Client: What surface does the binder cover on this target, the opacity protein-like surface antigen from Dysgonomonas?

Consultant: A largely hydrophobic stretch of beta strands, with tyrosines along it and positive charge at one edge. The structures and the changes in binding are all computed, and none is confirmed by measurement.

Client: The target sequence is: MKKGFLFIILISAITSNAFTQENKNSLQANVLYGSKIETVGFGLTFNLTGQKHEFSPSANFFLPKSGFKVTEINLDYHRLYGIKDRIKIFPIIGLALSNWNGDYVEDKTTKFGLNLGLGGRYNIDDRFHAGFQYKYSVMSNSGSQSAPMLTIGYKL

The starting design, a 68-residue minibinder, is: SALRKPKRAALEFFKILYNNIDDDDIEDLIFDVKLYSTIFKATDDEPDEEIDEEMERLYRAMLRRRDQ

Predicted structure:
């Protein structure tokens, strides 16, 4: 346990140095549509952004539909490709936990998923970026879901 | 629409990347395409021979560009 914690700290220090100066971490607001949930969701993402690599934990909350309330937590990885001065596009791979909460206690279900996605981000200025993502999730207890997402981020 | 066809969306996305990246990034792109293909095969939602052939052609073009 101590050795694993020290390894994580060392990796973080190395990656922090590699990520510094060219990209800033950001707090991001999300608006998304879940094709299986069939409703709109809202959420927040914290982007840990480096030169080529980004880790993006997020939490999304979907408006209730058909007696269910859905919350989703993701840990996504982005490989960033700069194709224009202000534009980065990136494949997405990640993990999802989704909690479906129905009207009755027996209607609660937690699902684990694998995310595959595609994204693009426009760096508006020193403070803001805006973007689009399309994520495809394969869940452990059900089929797949597609979720287009629009984002606005604030650089820290 | 592309929202219902994730394999088609991925193909078009990687085509855009291929046409817009520097040669320094081609090796990473080759890896990403291979990883996506592997995961799609493992989770095989809907096979599409045409899309698979197009992806293979793109992958071979990437390999040729790497080897230049």

How do they meet?

Consultant: Two binder helices lie across the strands. The first runs from the target's Tyr136 and Tyr134 past Leu118 to Ile89 and Ile83. The second starts at the target's Arg79 and Tyr81 and crosses Pro91 and Ile93 to Leu116 and Val138. Every swap is in the binder, and each candidate is compared with the parent, the best design so far.

Client: The first candidate has Phe13 to Val and Leu17 to Phe. What happens?

Consultant: In the first helix, Phe13 rests on the target's Ile89, Phe90, Pro91 and Leu118, and Leu17 on its Tyr81 and Ile89. Predicted affinity decreases sharply, and no reliable bound arrangement emerges. Either swap could be responsible.

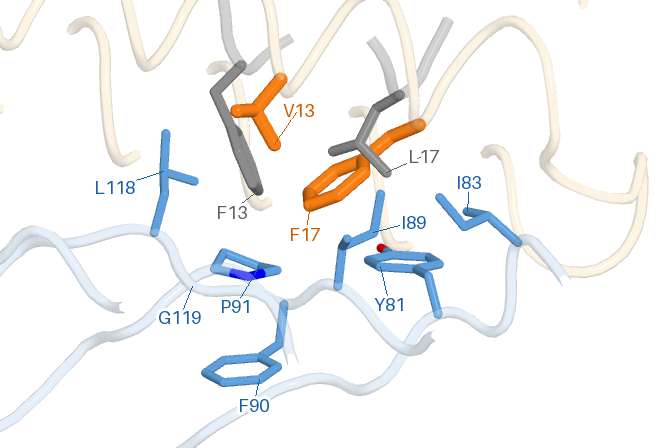
Phe13 to Val and Leu17 to Phe near the target's Tyr81, Ile89, Pro91 and Leu118, with old side chains gray, new ones orange and target residues blue. Throughout, dashed lines are the polar contacts of just the one model drawn; the text follows the consensus of the predictions, so the two can differ.

Client: What about Phe13 to Thr alone?

Consultant: It replaces the same ring on that hydrophobic patch. This candidate is predicted to bind more tightly and becomes the parent. Thr13 keeps only the target's Leu118, but the binder's Leu3 gains Tyr136, Pro6 gains Tyr134 and Tyr36 gains Leu118, while Phe14 and Phe40 each give up a contact. A smaller residue may let the helices settle differently.

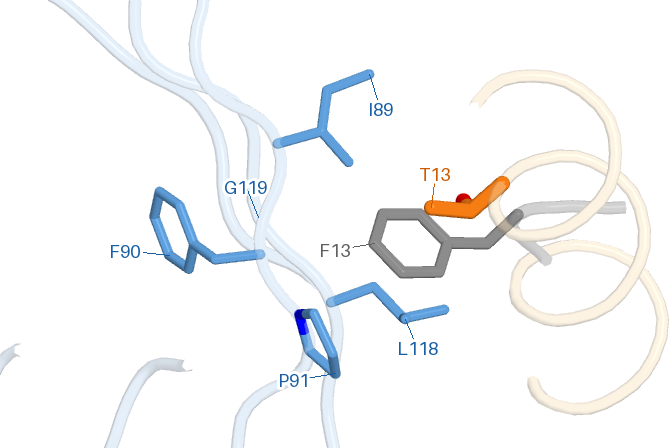
Phe13 to Thr, with the target's Ile89, Phe90, Pro91 and Leu118.

Client: And Asp28 to Ser, in the second helix?

Consultant: Asp28 forms a salt bridge with the target's Arg79 and lies against Tyr81, with a backbone hydrogen bond to it. The result is a predicted loss. Ser28 hydrogen-bonds to both, but a small neutral side chain probably offers too little in return for the charge pair.

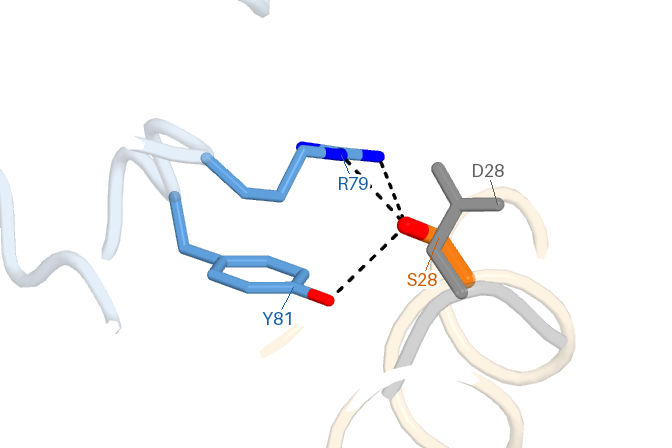
Asp28 to Ser beside the target's Arg79 and Tyr81.

Client: How does Asp32 to His fare?

Consultant: Asp32 hydrogen-bonds to the target's Tyr81 and touches Pro91. The candidate is predicted to bind much more weakly. His32 reaches Arg79, Pro91 and Ile93, but the hydrogen bond goes, and the binder's Asp28 and Leu29 lose contacts with Tyr81. The ring seems to disrupt the cluster around that tyrosine.

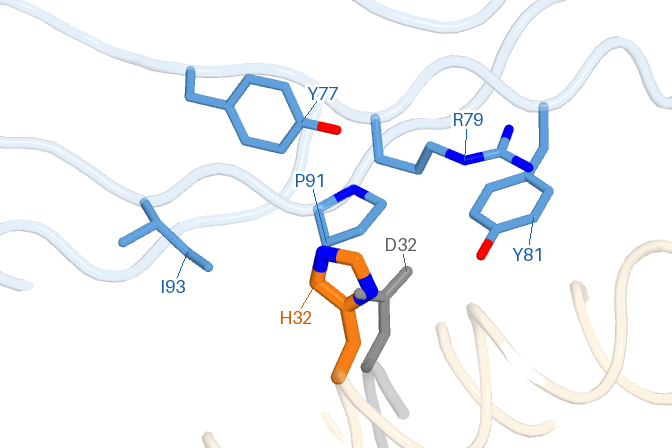
Asp32 to His among the target's Arg79, Tyr81, Pro91 and Ile93.

Client: Next come Leu3 to Met and Thr43 to Ile.

Consultant: Leu3 lies on the target's Tyr136, while Thr43 has no lasting partner in the parent. Predicted affinity increases, so both swaps carry forward. Met3 stays on Tyr136, and Ile43 grazes Leu116, Tyr136 and Val138. Extra nonpolar surface may suit this hydrophobic end of the site, though neither swap can be credited alone.

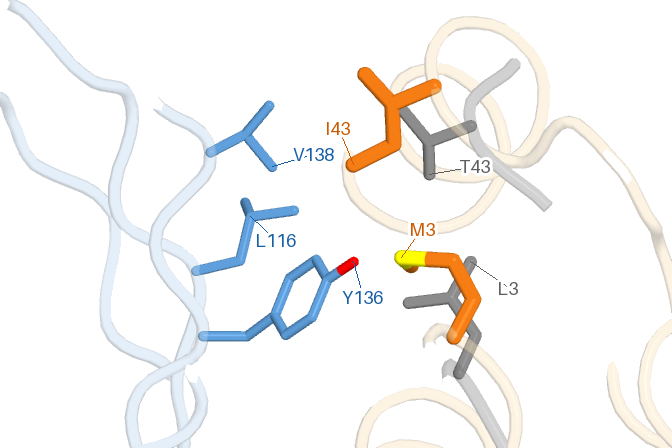
Leu3 to Met and Thr43 to Ile near the target's Leu116, Tyr136 and Val138.

Client: What does Ala10 to Asn do?

Consultant: Ala10 just brushes the target's Leu118. The swap brings a large predicted loss, and the binder's placement becomes uncertain. A plausible reason is that a polar amide would be buried against a hydrophobic surface without hydrogen-bond partners.

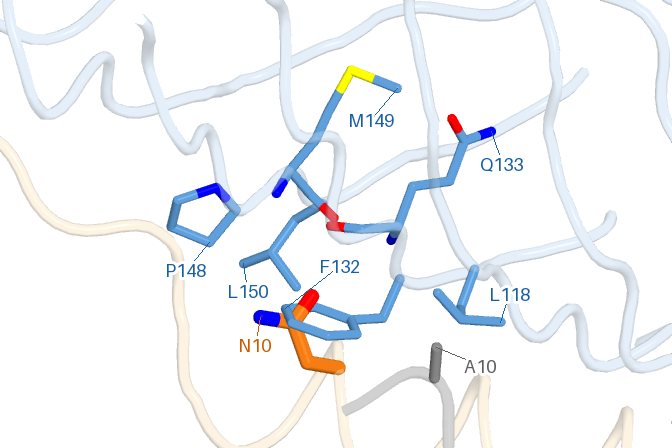
Ala10 to Asn, overlaid on the parent's pose, near the target's Leu118, Phe132 and Met149.

Client: And Asn20 to Arg with Leu29 to Tyr?

Consultant: Asn20 touches the target's Ile83, and Leu29 nestles against Tyr81, with a backbone hydrogen bond to it. The pair is predicted to bind far more weakly. Arg20 still meets Ile83, while Tyr29 retains the backbone bond but loses the packing. Poorer enclosure of Tyr81 could contribute, but the two effects cannot be separated.

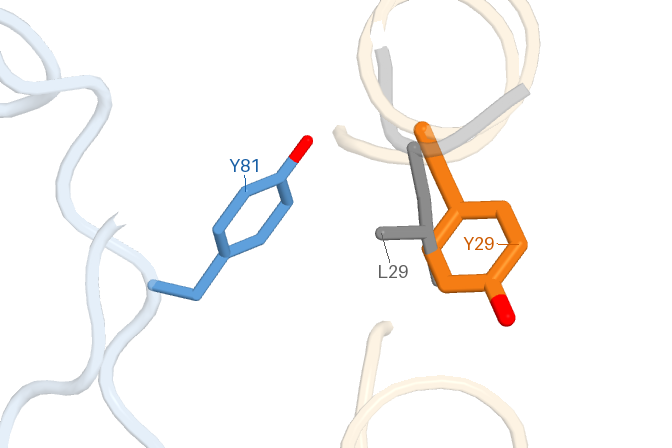
Leu29 to Tyr next to the target's Tyr81.

Client: What about reversing a charge, Lys5 to Asp?

Consultant: Lys5 makes only glancing contact with the target's Tyr134. Predicted affinity is essentially unchanged, and the parent stays. Asp5 is just as peripheral, which probably explains the indifference. Elsewhere, the salt bridge to the target's Arg79 passes from the binder's Asp25 to Asp32.

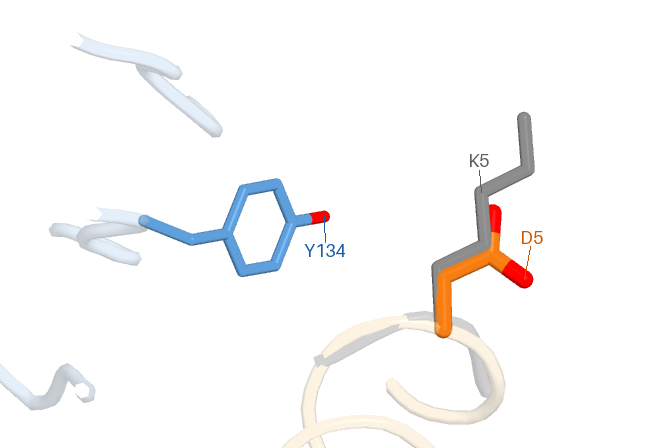
Lys5 to Asp by the target's Tyr134.

Client: Suppose the swap is Asp28 to Leu.

Consultant: That removes an aspartate paired with the target's Arg79 and resting on Tyr81. The candidate is predicted to bind about as well as the parent, which is kept. Leu28 lies against Lys52 and Tyr81 and preserves the backbone bond, while the binder's Asp32 replaces Asp25 in pairing with Arg79. These adjustments may offset the missing charge.

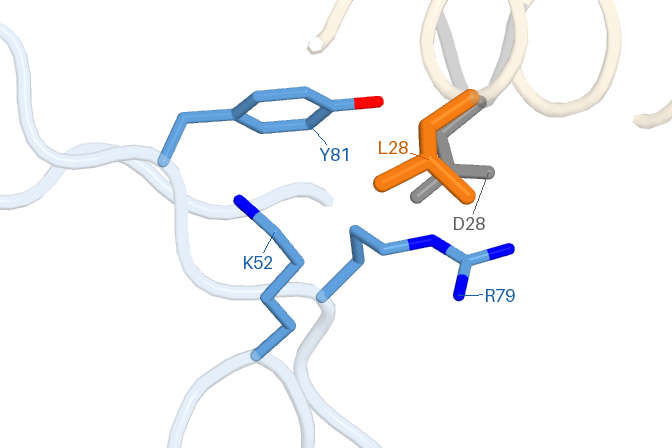
Asp28 to Leu among the target's Lys52, Arg79 and Tyr81.

Client: What happens with Leu17 to Phe by itself?

Consultant: Leu17 sits against the target's Tyr81 and Ile89. Predicted affinity decreases steeply, with no dependable binding mode. The ring is probably too bulky for the space. This swap could account for the first candidate's result too, though that had a different parent.

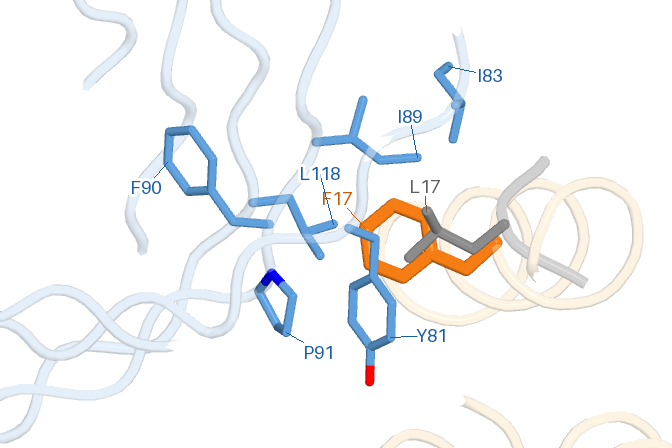
Leu17 to Phe near the target's Tyr81, Ile83 and Ile89.

Client: Then Ile16 to Leu with Ile39 to Glu?

Consultant: Ile16 skims the target's Ile89, and Ile39 rests on Leu116. Together the swaps give a large predicted loss. Both new residues keep those partners, but the binder's Ala9 leaves Tyr134. A carboxylate against a leucine is the likelier culprit, although it is not tested alone.

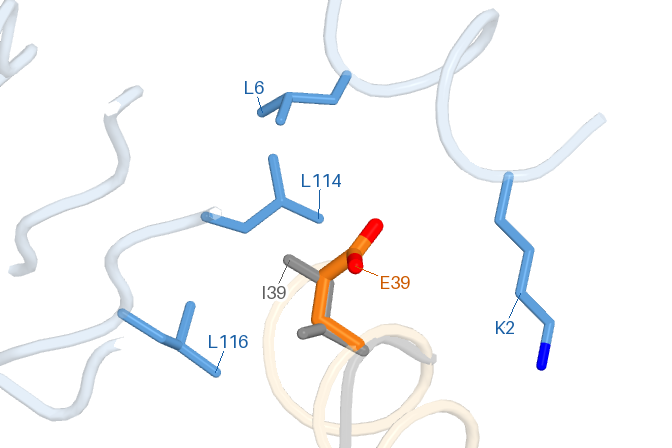
Ile39 to Glu near the target's Leu114 and Leu116, with the parent overlaid on the new pose.

Client: How about Asp28 to Thr?

Consultant: Again the starting point is the aspartate holding the target's Arg79 and Tyr81. This version is predicted to bind more weakly. Thr28 touches both, but lacks the salt bridge and the backbone bond. Like serine, it may be too short to compensate by reaching Lys52 as leucine does.

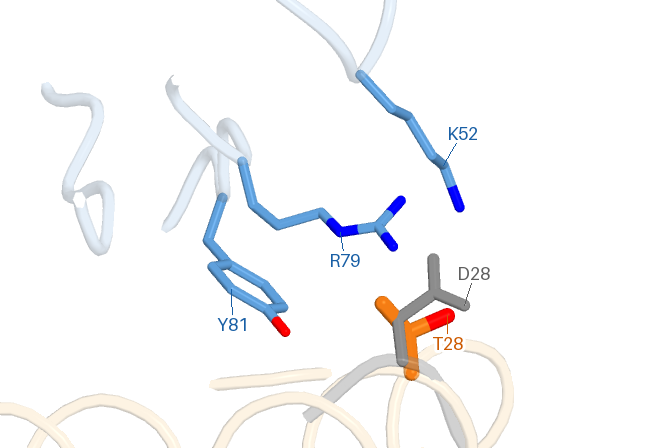
Asp28 to Thr, with the target's Lys52, Arg79 and Tyr81.

Client: And Pro6 to Lys with Leu29 to Ala?

Consultant: Pro6 touches the target's Tyr136, and Leu29 flanks Tyr81. Predicted affinity decreases greatly. Lys6 adds Tyr134 and a hydrogen bond to Ser146, and Ala29 keeps its contacts with Tyr81, so the contacts do not explain the result. Burying a charge or shrinking the leucine could each be costly.

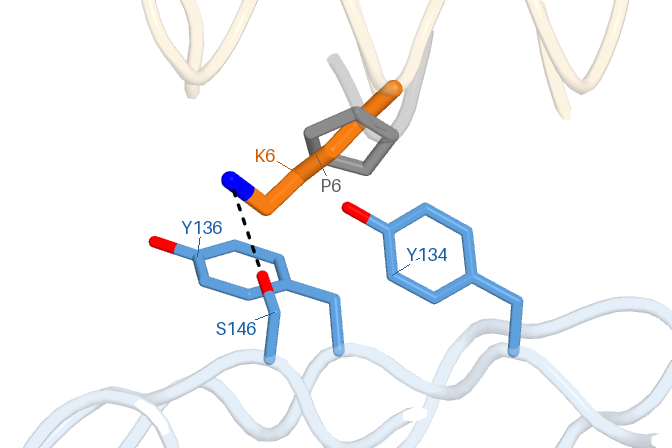
Pro6 to Lys among the target's Tyr134, Tyr136 and Ser146.

Client: What comes of Ala10 to Met?

Consultant: The alanine is only in light contact with the target's Leu118. There is no clear predicted change, so the parent remains. Met10 lies on Gly117 and Leu118, while the binder's Leu35 loses Ile93. Since methionine is tolerated, asparagine's problem looks more like polarity than size.

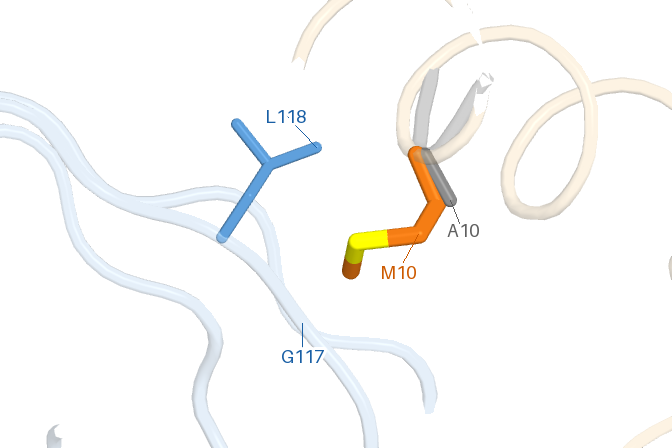
Ala10 to Met over the target's Gly117 and Leu118.

Client: And Ile21 to Phe, in the loop between the helices?

Consultant: Ile21 leans on the target's Tyr81. The swap gives a predicted loss. Phe21 finds no stable contact with the target, which suggests that the ring cannot fit where the compact isoleucine does.

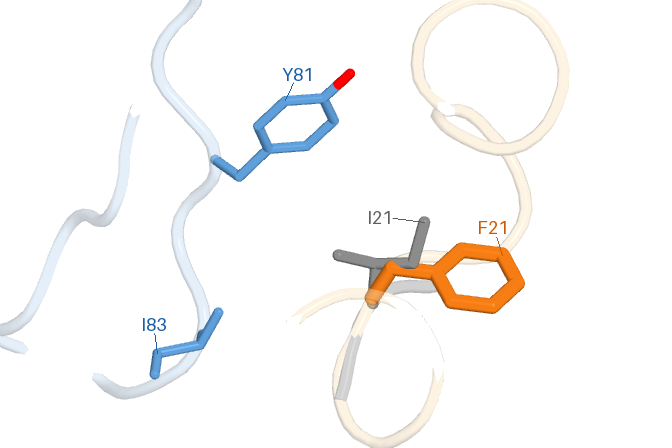
Ile21 to Phe near the target's Tyr81 and Ile83.

Client: What about Ala10 to Leu with Phe40 to Asn?

Consultant: Ala10 lightly meets the target's Leu118, and Phe40 covers Leu116. This candidate is predicted to bind much more weakly. Leu10 reaches both leucines and Asn40 stays on Leu116, but the binder's Tyr36 loses its hydrogen bond to the Gly117 backbone while gaining one to Pro91. The polar replacement for Phe40 is suspect, though branched Leu10 may also crowd the interface.

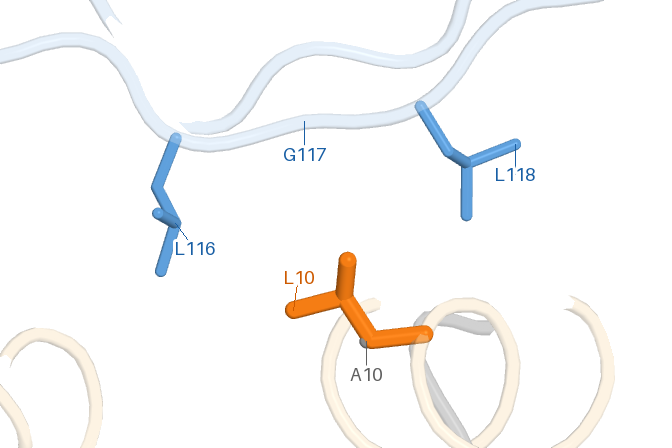
Ala10 to Leu by the target's Leu116, Gly117 and Leu118.

Client: How does Ala9 to Asp turn out?

Consultant: Ala9 sits against the target's Tyr134. The predicted loss is large, and the binder has no well-defined position. A carboxylate is probably hard to accommodate where a methyl group meets an aromatic ring.

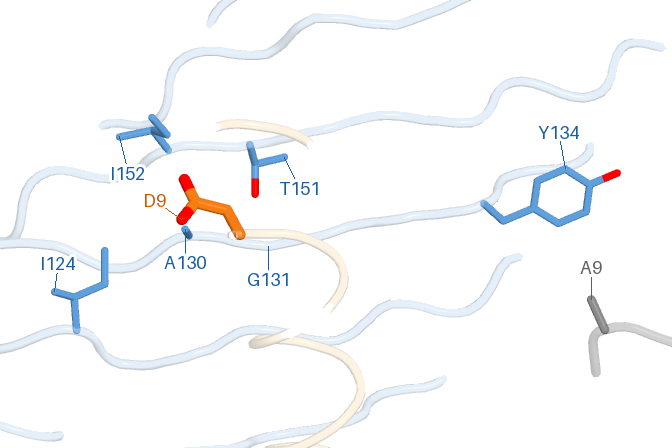
Ala9 to Asp, overlaid on the parent's pose, near the target's Ile124, Tyr134 and Ile152.

Client: And Leu17 to Ile with Asp28 to Tyr?

Consultant: Leu17 contacts the target's Tyr81 and Ile89, and Asp28 its Arg79 and Tyr81. Predicted affinity holds roughly level, and neither swap is adopted. Ile17 keeps leucine's partners. Tyr28 spans Lys52, Arg79 and Tyr81, and the binder's Asp32 again pairs with Arg79. This resembles the compensation proposed for Leu28, though the two swaps could mask each other.

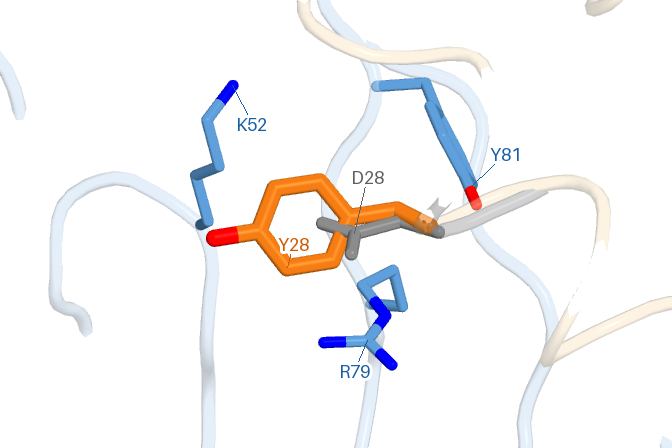
Asp28 to Tyr among the target's Lys52, Arg79 and Tyr81.

Client: What does Pro6 to Phe do?

Consultant: Pro6 touches only the target's Tyr136. The candidate is predicted to bind more tightly and becomes the parent. Phe6 spreads over Leu116, Gly117, Leu118, Tyr134 and Tyr136, and the binder's Ala10 closes onto Leu118. Glycine has no side chain, so the ring probably fills a hollow above it that proline leaves open.

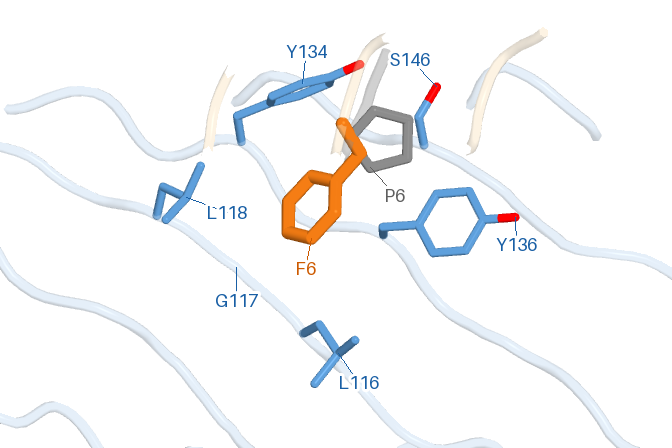
Pro6 to Phe among the target's Leu116, Gly117, Leu118, Tyr134 and Tyr136.

Client: Which design is best overall?

Consultant: That one, combining Leu3 to Met, Pro6 to Phe, Phe13 to Thr and Thr43 to Ile. It is predicted to bind far more tightly than the starting design, with a confidently modelled interface.

Its sequence is: SAMRKFKRAALETFKILYNNIDDDDIEDLIFDVKLYSTIFKAIDDEPDEEIDEEMERLYRAMLRRRDQ

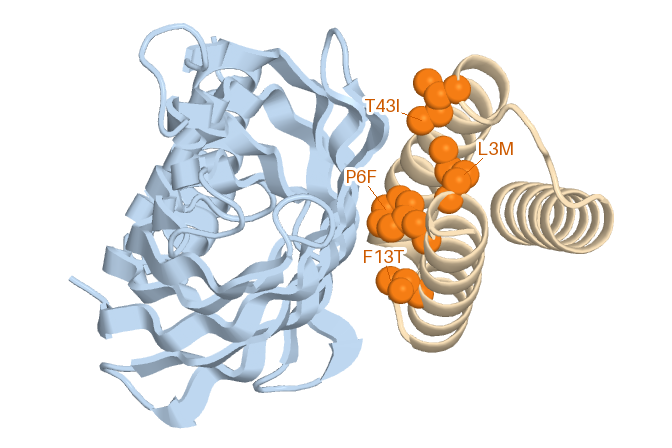
The final complex, with the target pale blue, the binder pale orange and side chains that differ from the start as orange spheres.

Client: So what does this target want from a binder?

Consultant: The predictions favor nonpolar cover for the target's Leu116, Leu118, Tyr134 and Tyr136. On the binder, that means an aromatic ring at position 6, alanine at 9, alanine or methionine at 10, and Met3, Ile39 and Phe40 nearby. Position 13 does better with small threonine than with phenylalanine, and Tyr36 supplies hydrogen bonds to the target's backbone.

Around the target's Tyr81, they favor aliphatic residues at binder positions 17, 21 and 29, with Asp32 providing a hydrogen bond and acidic residues facing Arg79. Position 28 takes aspartate or a larger side chain that can reach the target's Lys52.

They argue against phenylalanine at 17 or 21, histidine at 32, serine or threonine at 28, aspartate at 9 and asparagine at 10. Polar or charged residues at 39 and 40 also look unfavorable, though that evidence comes only from paired swaps.